# Mutational analysis of a nanobody against a recombinase-like domain

The target is a recombinase-like domain-containing protein from Alphaproteobacteria. Its site is largely helical, with a hydrophobic patch bordered by acidic side chains and a short loop. The binder is a 115-residue nanobody, numbered sequentially along its chain. All structures and binding effects described here are computed, not measured.

Target sequence: MKKPFIPYNETHQTRCREPDPYENLIGDALEAAFARGATTLGGILPVLVERDIPAPDGGAWSEASLAAELARLAA

Starting nanobody: EVQLVESGGGLVQTGDSLRLSCAASGSLSGVIFSAWFRQAPGKQRELVARVNRRGNIKYADFAKVRFTISRDTAKQTVYLQMSSLRPEDTAVYYCAVFLVEMGYWGQGTQVTVSS

The predicted pose of the binder on its target:
């Protein structure tokens, strides 16, 4: 077993929540969409629905809510 | 907008190593993750590896042992180190980034591994 090298942000100068399975689910959906050739919000949205990934507020995805979530993940 | 430029592909022999580079131009503020995909003749495009902005990495099963994704954030460059190459690794390798409004692809770089 290797000891992880703890990155600079171990002192938590960033606003990360704990490592988030939801972020990984979003990443998996984006990856799958790219593999199918979809690069736009409209093309990515169906992949989220197919994978049963809920919007953060529990409602249906829209392009607006997807754009907002991607902006949050990029912050 | 973002432009991605891959380099480092080519014709090599079984057992060789190659390092692919993907240099980004334009603003990468808002990148969610960067990735390498590949598409072999007659196959669907498949993930090789991705790395998110926190440095978390995912590899495809075929890549876990032989390939390493890394990045240089100062140069806005993502790398794929490929070792012990085999003929089945022959493919066009694409760099991809996901931003808040859309994903971007590079043009792809051909890797051909002869036996």
């Amino acid at each position: 077993m290797k000891k992880p090298f703890i990155p600079y942000n171990e002192t938590h100068q960033t606003r990360c929540r704990e490592p988030d399975p939801y972020e990984n689910l979003i990443g998996d959906a984006l990856e799958a969409a790219f593999a199918r050739g979809a690069t736009t919000l409209g093309g990515i949205l169906p992949v989220l629905v197919e994978r049963d990934i809920p919007a953060p507020d529990g409602g249906a995805w829209s392009e607006a809510s997807l754009a907002a979530e991607l902006a949050r993940l990029a912050a | 907008e973002v432009q991605l430029v891959e380099s480092g592909g080519g014709l090599v022999q079984t057992g060789d190593s190659l390092r692919l580079s993907c240099a980004a131009s334009g603003s990468l503020s808002g990148v969610i993750f960067s990735a390498w995909f590949r598409q072999a003749p007659g196959k669907q495009r498949e993930l090789v590896a991705r790395v998110n902005r926190r440095g978390n990495i995912k590899y495809a099963d075929f890549a876990k042992v032989r390939f390493t994704i890394s990045r240089d954030t100062a140069k806005q460059t993502v790398y794929l180190q490929m070792s012990s190459l085999r003929p089945e690794d022959t493919a066009v390798y694409y760099c991809a980034v996901f931003l808040v409004e859309m994903g971007y692809w590079g043009q792809g770089t051909q890797v051909t591994v002869s036996s």

Initially, the nanobody's CDR1, CDR3 and framework cover target Leu30, Phe34 and Leu70, while CDR2 forms salt bridges with target Glu23, Asp28 and Glu31.

## CDR1 and the hydrophobic patch

The combination of F33P, L99F and Y104Q likely disfavors complex formation. Binder Phe33 in CDR1 originally rests on target Leu30, whereas CDR3 residues Leu99 and Tyr104 make little or no contact. The variant has no reliable pose. Proline may distort CDR1, but its effect is not isolated.

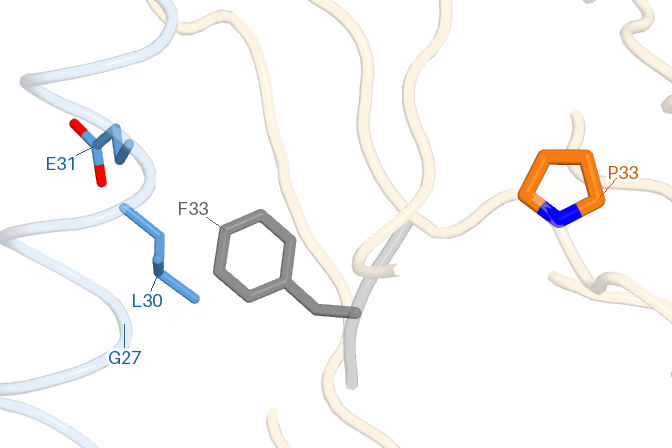
F33P overlaid on the earlier pose near target Gly27, Leu30 and Glu31, with the old side chain gray, the new one orange and target residues blue. Dashes in these pictures mark polar contacts in a single prediction; the text counts only contacts that most of the models share.

Applied together, I32L and F33I are predicted to be roughly neutral for binding. Binder residue 32 keeps target Leu70 and trades Leu30 for Leu73 and Ala74, while Ile33 retains target Leu30 and adds Gly27. The patch apparently accepts other nonpolar shapes, and the starting design is kept.

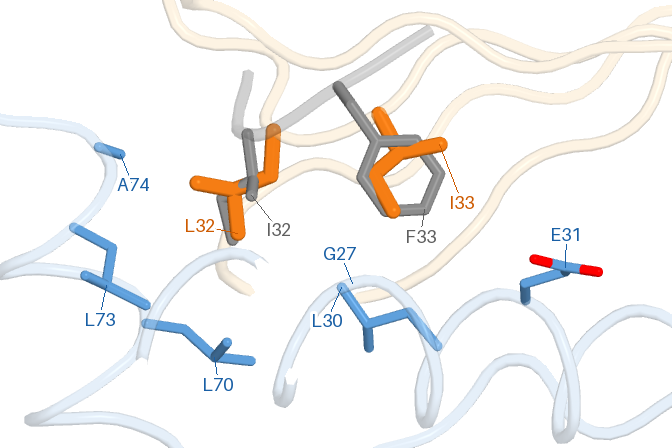
I32L and F33I with target Gly27, Leu30, Leu70, Leu73 and Ala74.

## CDR2 and CDR3 at the polar borders

With R50F, R53Y and R54K applied, binding is presumably reduced. In the starting CDR2, Arg50 pairs with target Asp28 and Glu31, Arg53 hydrogen-bonds to the target Ala74 backbone, and Arg54 pairs with target Glu23. No dependable placement emerges for the variant, perhaps because two positive charges are removed from a loop facing acidic residues.

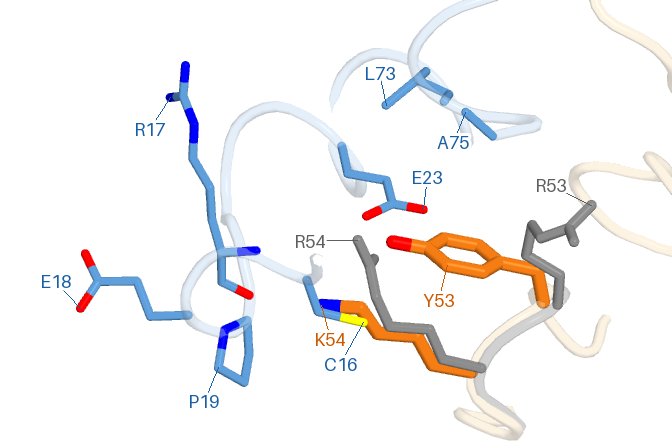
R53Y and R54K overlaid on the earlier pose near target Arg17, Glu23, Leu73 and Ala75.

The K58P/G103Q variant, set against the best design so far, is a weaker predicted binder. Binder Lys58 normally bridges target Asp28 and Glu31, and Gly103 in CDR3 makes a backbone-to-backbone hydrogen bond with target Thr39. The pose becomes uncertain, which could reflect the lost charge, a constrained backbone or both.

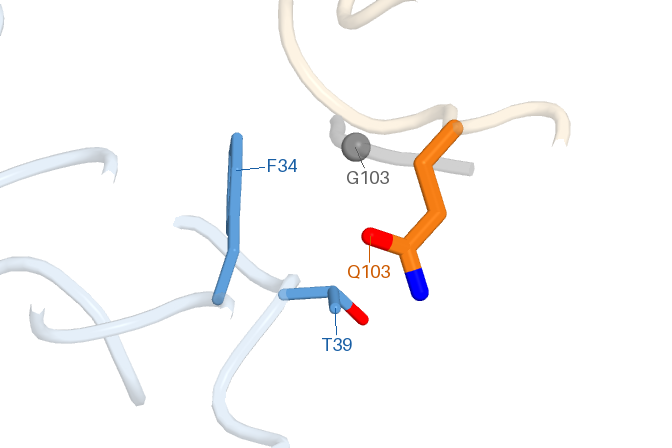
G103Q with target Phe34 and Thr39.

In modelled binding, the K58W/E101R/M102V variant underperforms the best design so far and lacks a well-defined pose. Binder Glu101 and Met102 only graze target Leu41 and Thr39, respectively, before mutation. The likelier cause is therefore tryptophan at 58, which cannot reproduce lysine's salt bridges.

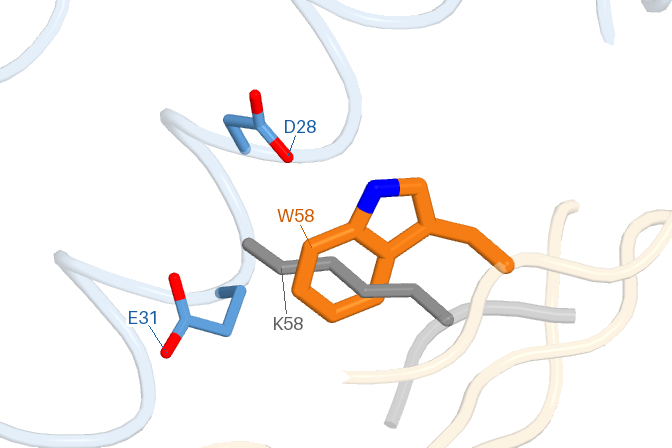
K58W with target Asp28 and Glu31.

Combining F33I, R50I and V100S likely disfavors complex formation. The complex cannot be placed with confidence. Since F33I was tolerated alongside I32L, suspicion falls on the loss of binder Arg50's charge, or on polar serine replacing Val100, which lay against target Leu70 and Ala71.

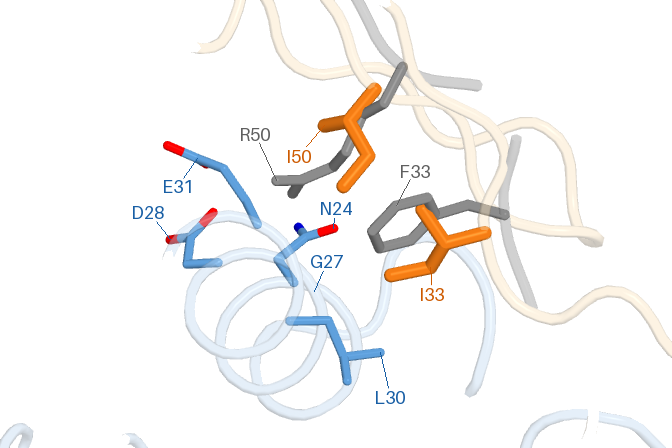
F33I and R50I with target Gly27, Asp28, Leu30 and Glu31.

The set R50N, K58I and L99A is predicted to be detrimental to binding. It removes both binder charges that pair with target Asp28 and Glu31, while Leu99 had no stable contact to lose. An unresolved pose is consistent with those salt bridges helping to orient the nanobody.

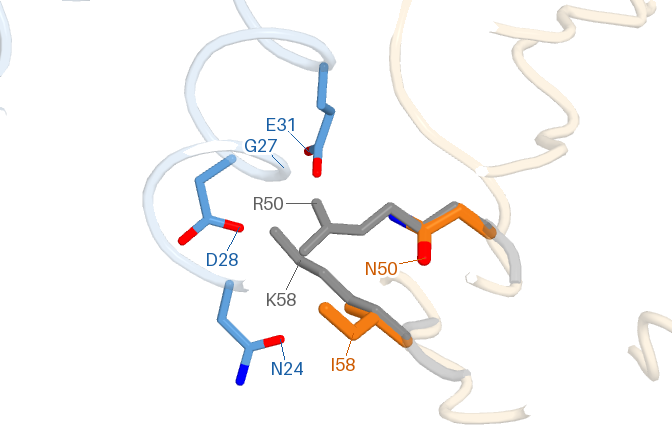
R50N and K58I overlaid on the earlier pose near target Asn24, Asp28 and Glu31.

## The hydrophobic center and its surroundings

With F33M and F98L applied, binding is presumably much enhanced. Binder Met33 keeps target Leu30 and now also reaches Phe34, while Leu98 in CDR3 preserves phenylalanine's contacts with both. Binder Arg53 gains a hydrogen bond to the target Ala75 backbone. Flexible aliphatic chains may fit this patch better than two rigid rings, although the mutations are not separated. This variant becomes the best design so far.

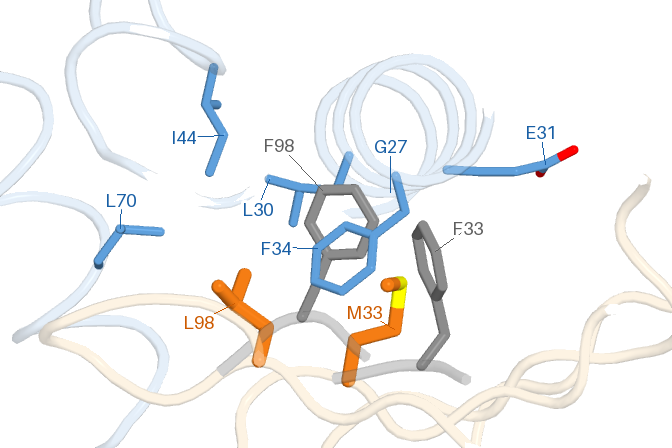
F33M and F98L with target Leu30, Phe34, Ile44 and Leu70.

The R50H/Y59K variant is expected to be a far weaker binder than the best design so far. No trustworthy pose is obtained. Histidine is shorter than arginine and mostly uncharged at neutral pH, making it a poor substitute opposite target Asp28 and Glu31. Binder Tyr59 had no persistent contact, though an indirect effect remains possible.

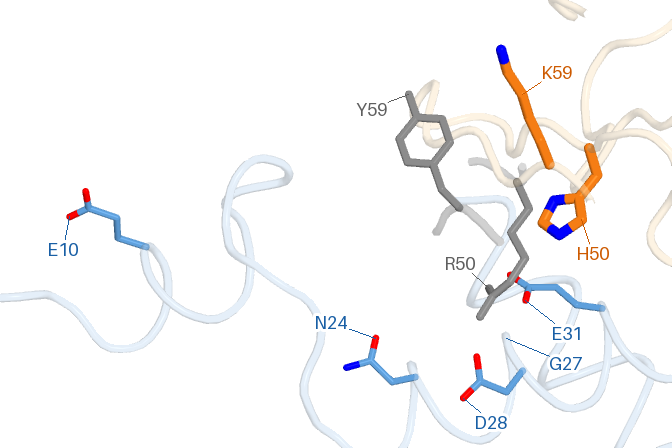
R50H and Y59K with target Asn24, Asp28 and Glu31.

Predicted binding of the I32V/M102R variant outperforms that of the best design so far. Binder residue 32, which by now contacts target Leu70, Leu73 and Ala74, keeps the two leucines as valine. Arg102 hydrogen-bonds to target Thr39, which methionine only brushed, and binder Asn56 gains a bond to target Asn24. These polar contacts may outweigh the loss of binder Arg53's bond to target Ala75 and the approach of binder Arg54 to like-charged target Arg72. Both mutations are carried forward.

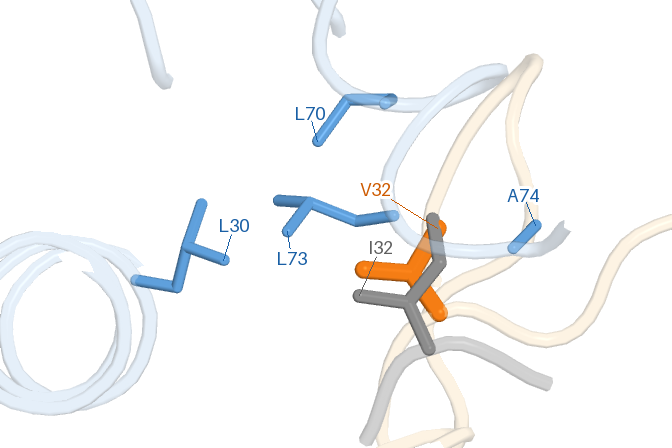
I32V with target Leu30, Leu70, Leu73 and Ala74.

## The Glu23 edge and the Thr39 loop

Pairing R53Y with R102G likely disfavors complex formation. Binder residue 53 leaves target Ala74 to hydrogen-bond with Glu23 and lie against Glu23 and Leu73. Gly102 gives up the hydrogen bond to target Thr39, and binder Asn52 and Asn56 lose theirs to target Glu23 and Asn24. The net loss of polar contacts may explain the decline, but neither mutation can be singled out.

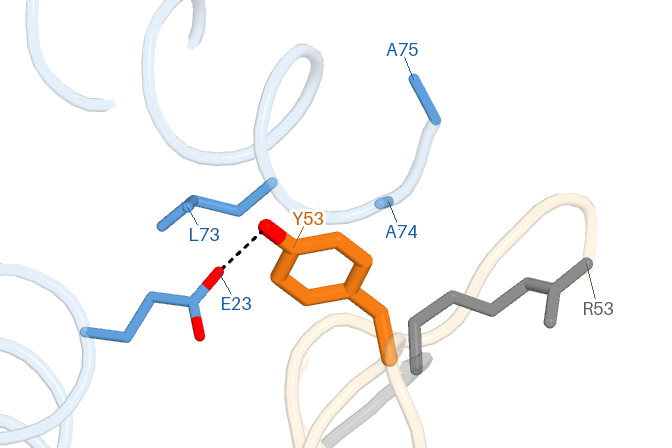
R53Y with target Glu23, Leu73 and Ala74, the old binder overlaid on the new pose.

Together, R102F and G103S are predicted to be strongly detrimental to binding. Binder Phe102 finds no lasting contact in place of arginine's hydrogen bond. Ser103 touches target Phe34 and Thr39 and hydrogen-bonds to the latter, but glycine's backbone-to-backbone bond is no longer seen. A side chain at 103 may disturb this close approach, as glutamine may have done earlier.

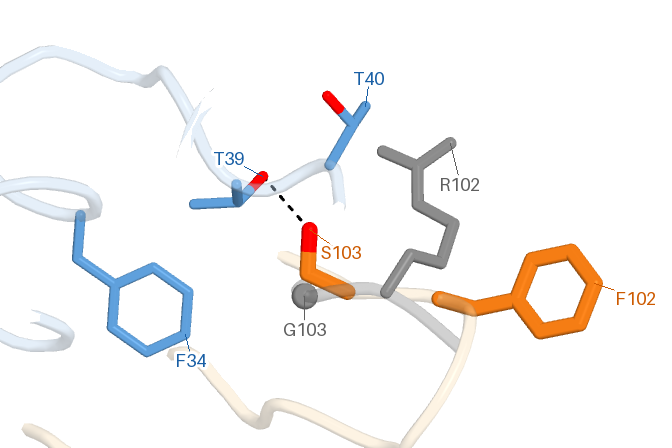
R102F and G103S with target Phe34, Thr39 and Thr40.

With N56S and V97L applied, binding is presumably maintained at about the same level. The shorter binder Ser56 loses the hydrogen bond to target Asn24, and residue 97 remains marginal to target Phe34. The bond may be dispensable, or its loss may be offset as binder Arg54 moves away from target Arg72. Neither mutation is retained.

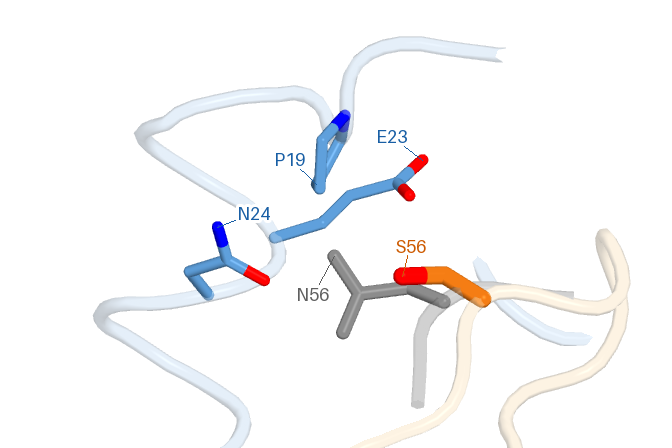
N56S with target Pro19, Glu23 and Asn24.

The R53Y/G55T/N56E variant, set against the best design so far, is a much weaker predicted binder. Binder Tyr53 again exchanges target Ala74 for Glu23 and Leu73, and residue 55 stays out of contact. Glu56 replaces the bond to target Asn24 with a negative charge near target Glu23, making repulsion a plausible cause. Binder Val32 also loses target Leu73, and Asn52 its bond to target Glu23.

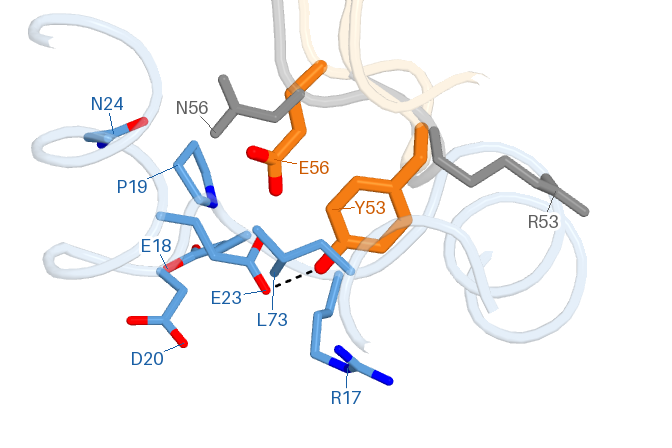
R53Y and N56E with target Asp20, Glu23, Asn24 and Leu73.

## Framework-side packing and the interface rim

Modelled binding of the G30L/R50Q/A96W variant falls far below that of the best design so far, with no credible pose. Binder Gly30 only skimmed target Ala74, but Ala96 sat against target Phe34, where tryptophan may be too bulky. Glutamine at 50 also lacks the charge needed for salt bridges with target Asp28 and Glu31.

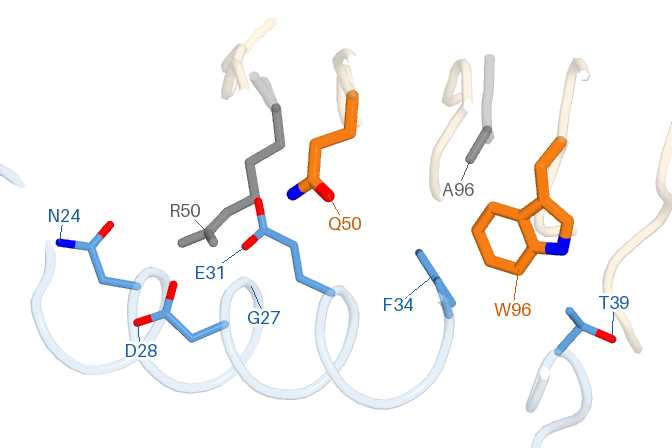
R50Q and A96W with target Asp28, Glu31, Phe34 and Thr39.

The combination of R53Y, G55T and E101F likely favors complex formation. Binder Tyr53 leaves target Ala74, hydrogen-bonds to the backbone of target Glu23 and Gly27, and lies against Glu23 and Leu73. Thr55 makes no steady contact. Phe101 rests on target Ala67, whereas glutamate only grazed target Leu41. Binder Leu98 and Val100 extend to target Ile44 and Ala67, respectively, although Val32 loses target Leu73, and Asn52 and Arg54 lose their polar links to target Glu23.

R53Y and G55T also appeared in the much weaker variant containing N56E. The contrast points to adding Phe101, avoiding Glu56, or both. All three mutations are carried forward.

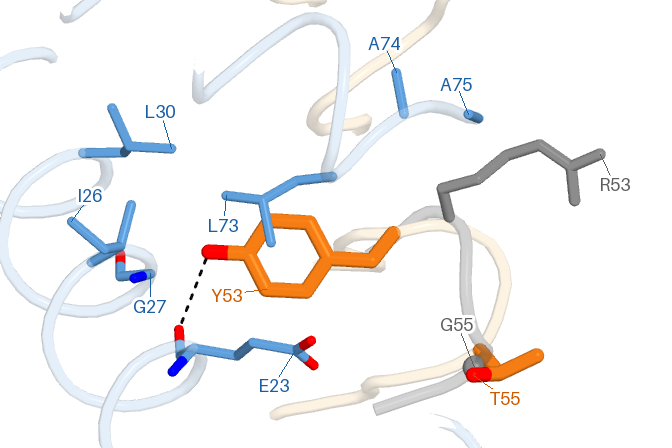
R53Y and G55T with target Glu23, Ile26, Gly27 and Leu73.

Applied to this binder, G30S, R54Y and Y104K are predicted to be highly detrimental. Binder residues 30 and 104 remain marginal to target Ala74 and Phe34, respectively. Residue 54 shifts from slight contact with target Ala74 and Ala75 to packing against Arg17, and binder Trp105 loses target Thr39. These modest changes do not explain so large a decline.

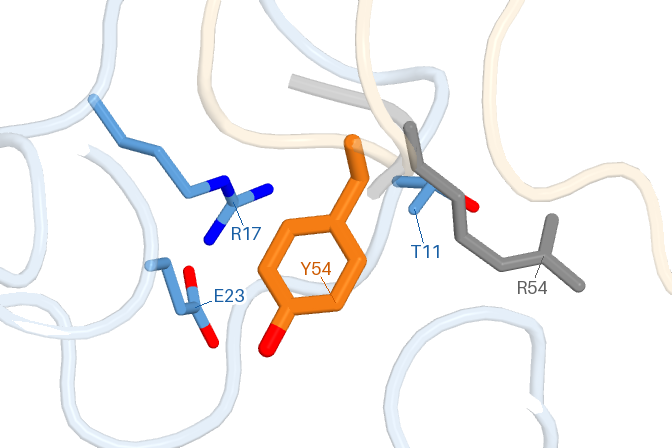
R54Y with target Thr11, Arg17 and Glu23, the old binder overlaid on the new pose.

## Final design and target preferences

The best design overall carries I32V, F33M, R53Y, G55T, F98L, E101F and M102R. It is predicted to bind far better than the starting nanobody, with a confidently modelled interface.

Final nanobody: EVQLVESGGGLVQTGDSLRLSCAASGSLSGVVMSAWFRQAPGKQRELVARVNYRTNIKYADFAKVRFTISRDTAKQTVYLQMSSLRPEDTAVYYCAVLLVFRGYWGQGTQVTVSS

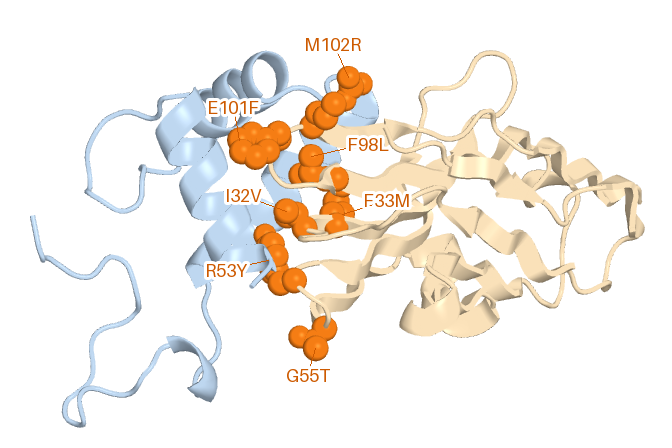
The final complex, with the target pale blue, the binder pale orange and side chains that differ from the start as orange spheres.

The predictions favor a nonpolar center with moderately sized side chains. Binder Met33 and Leu98 cover target Leu30 and Phe34, supported at Phe34 by Phe37, Ala96 and Trp105. Binder Val32, Val100 and Phe101 together cover target Ala67, Leu70 and Ala71.

Opposite target Asp28 and Glu31, the predictions favor long, positive side chains at binder positions 50 and 58. Every variant replacing either has an uncertain pose, though each also carries other mutations. At the edges, binder Gly103 allows backbone pairing with target Thr39, and Tyr53 can bond to the target helix backbone, with an apparent benefit in only one combination. Both variants replacing binder Arg102 fare worse, although its hydrogen bond is not a steady feature of the final model.

The predictions argue against removing the charges at binder positions 50 and 58 or placing an acid at 56 near target Glu23. More tentatively, they disfavor proline at 33, bulk at 96 and any side chain at 103.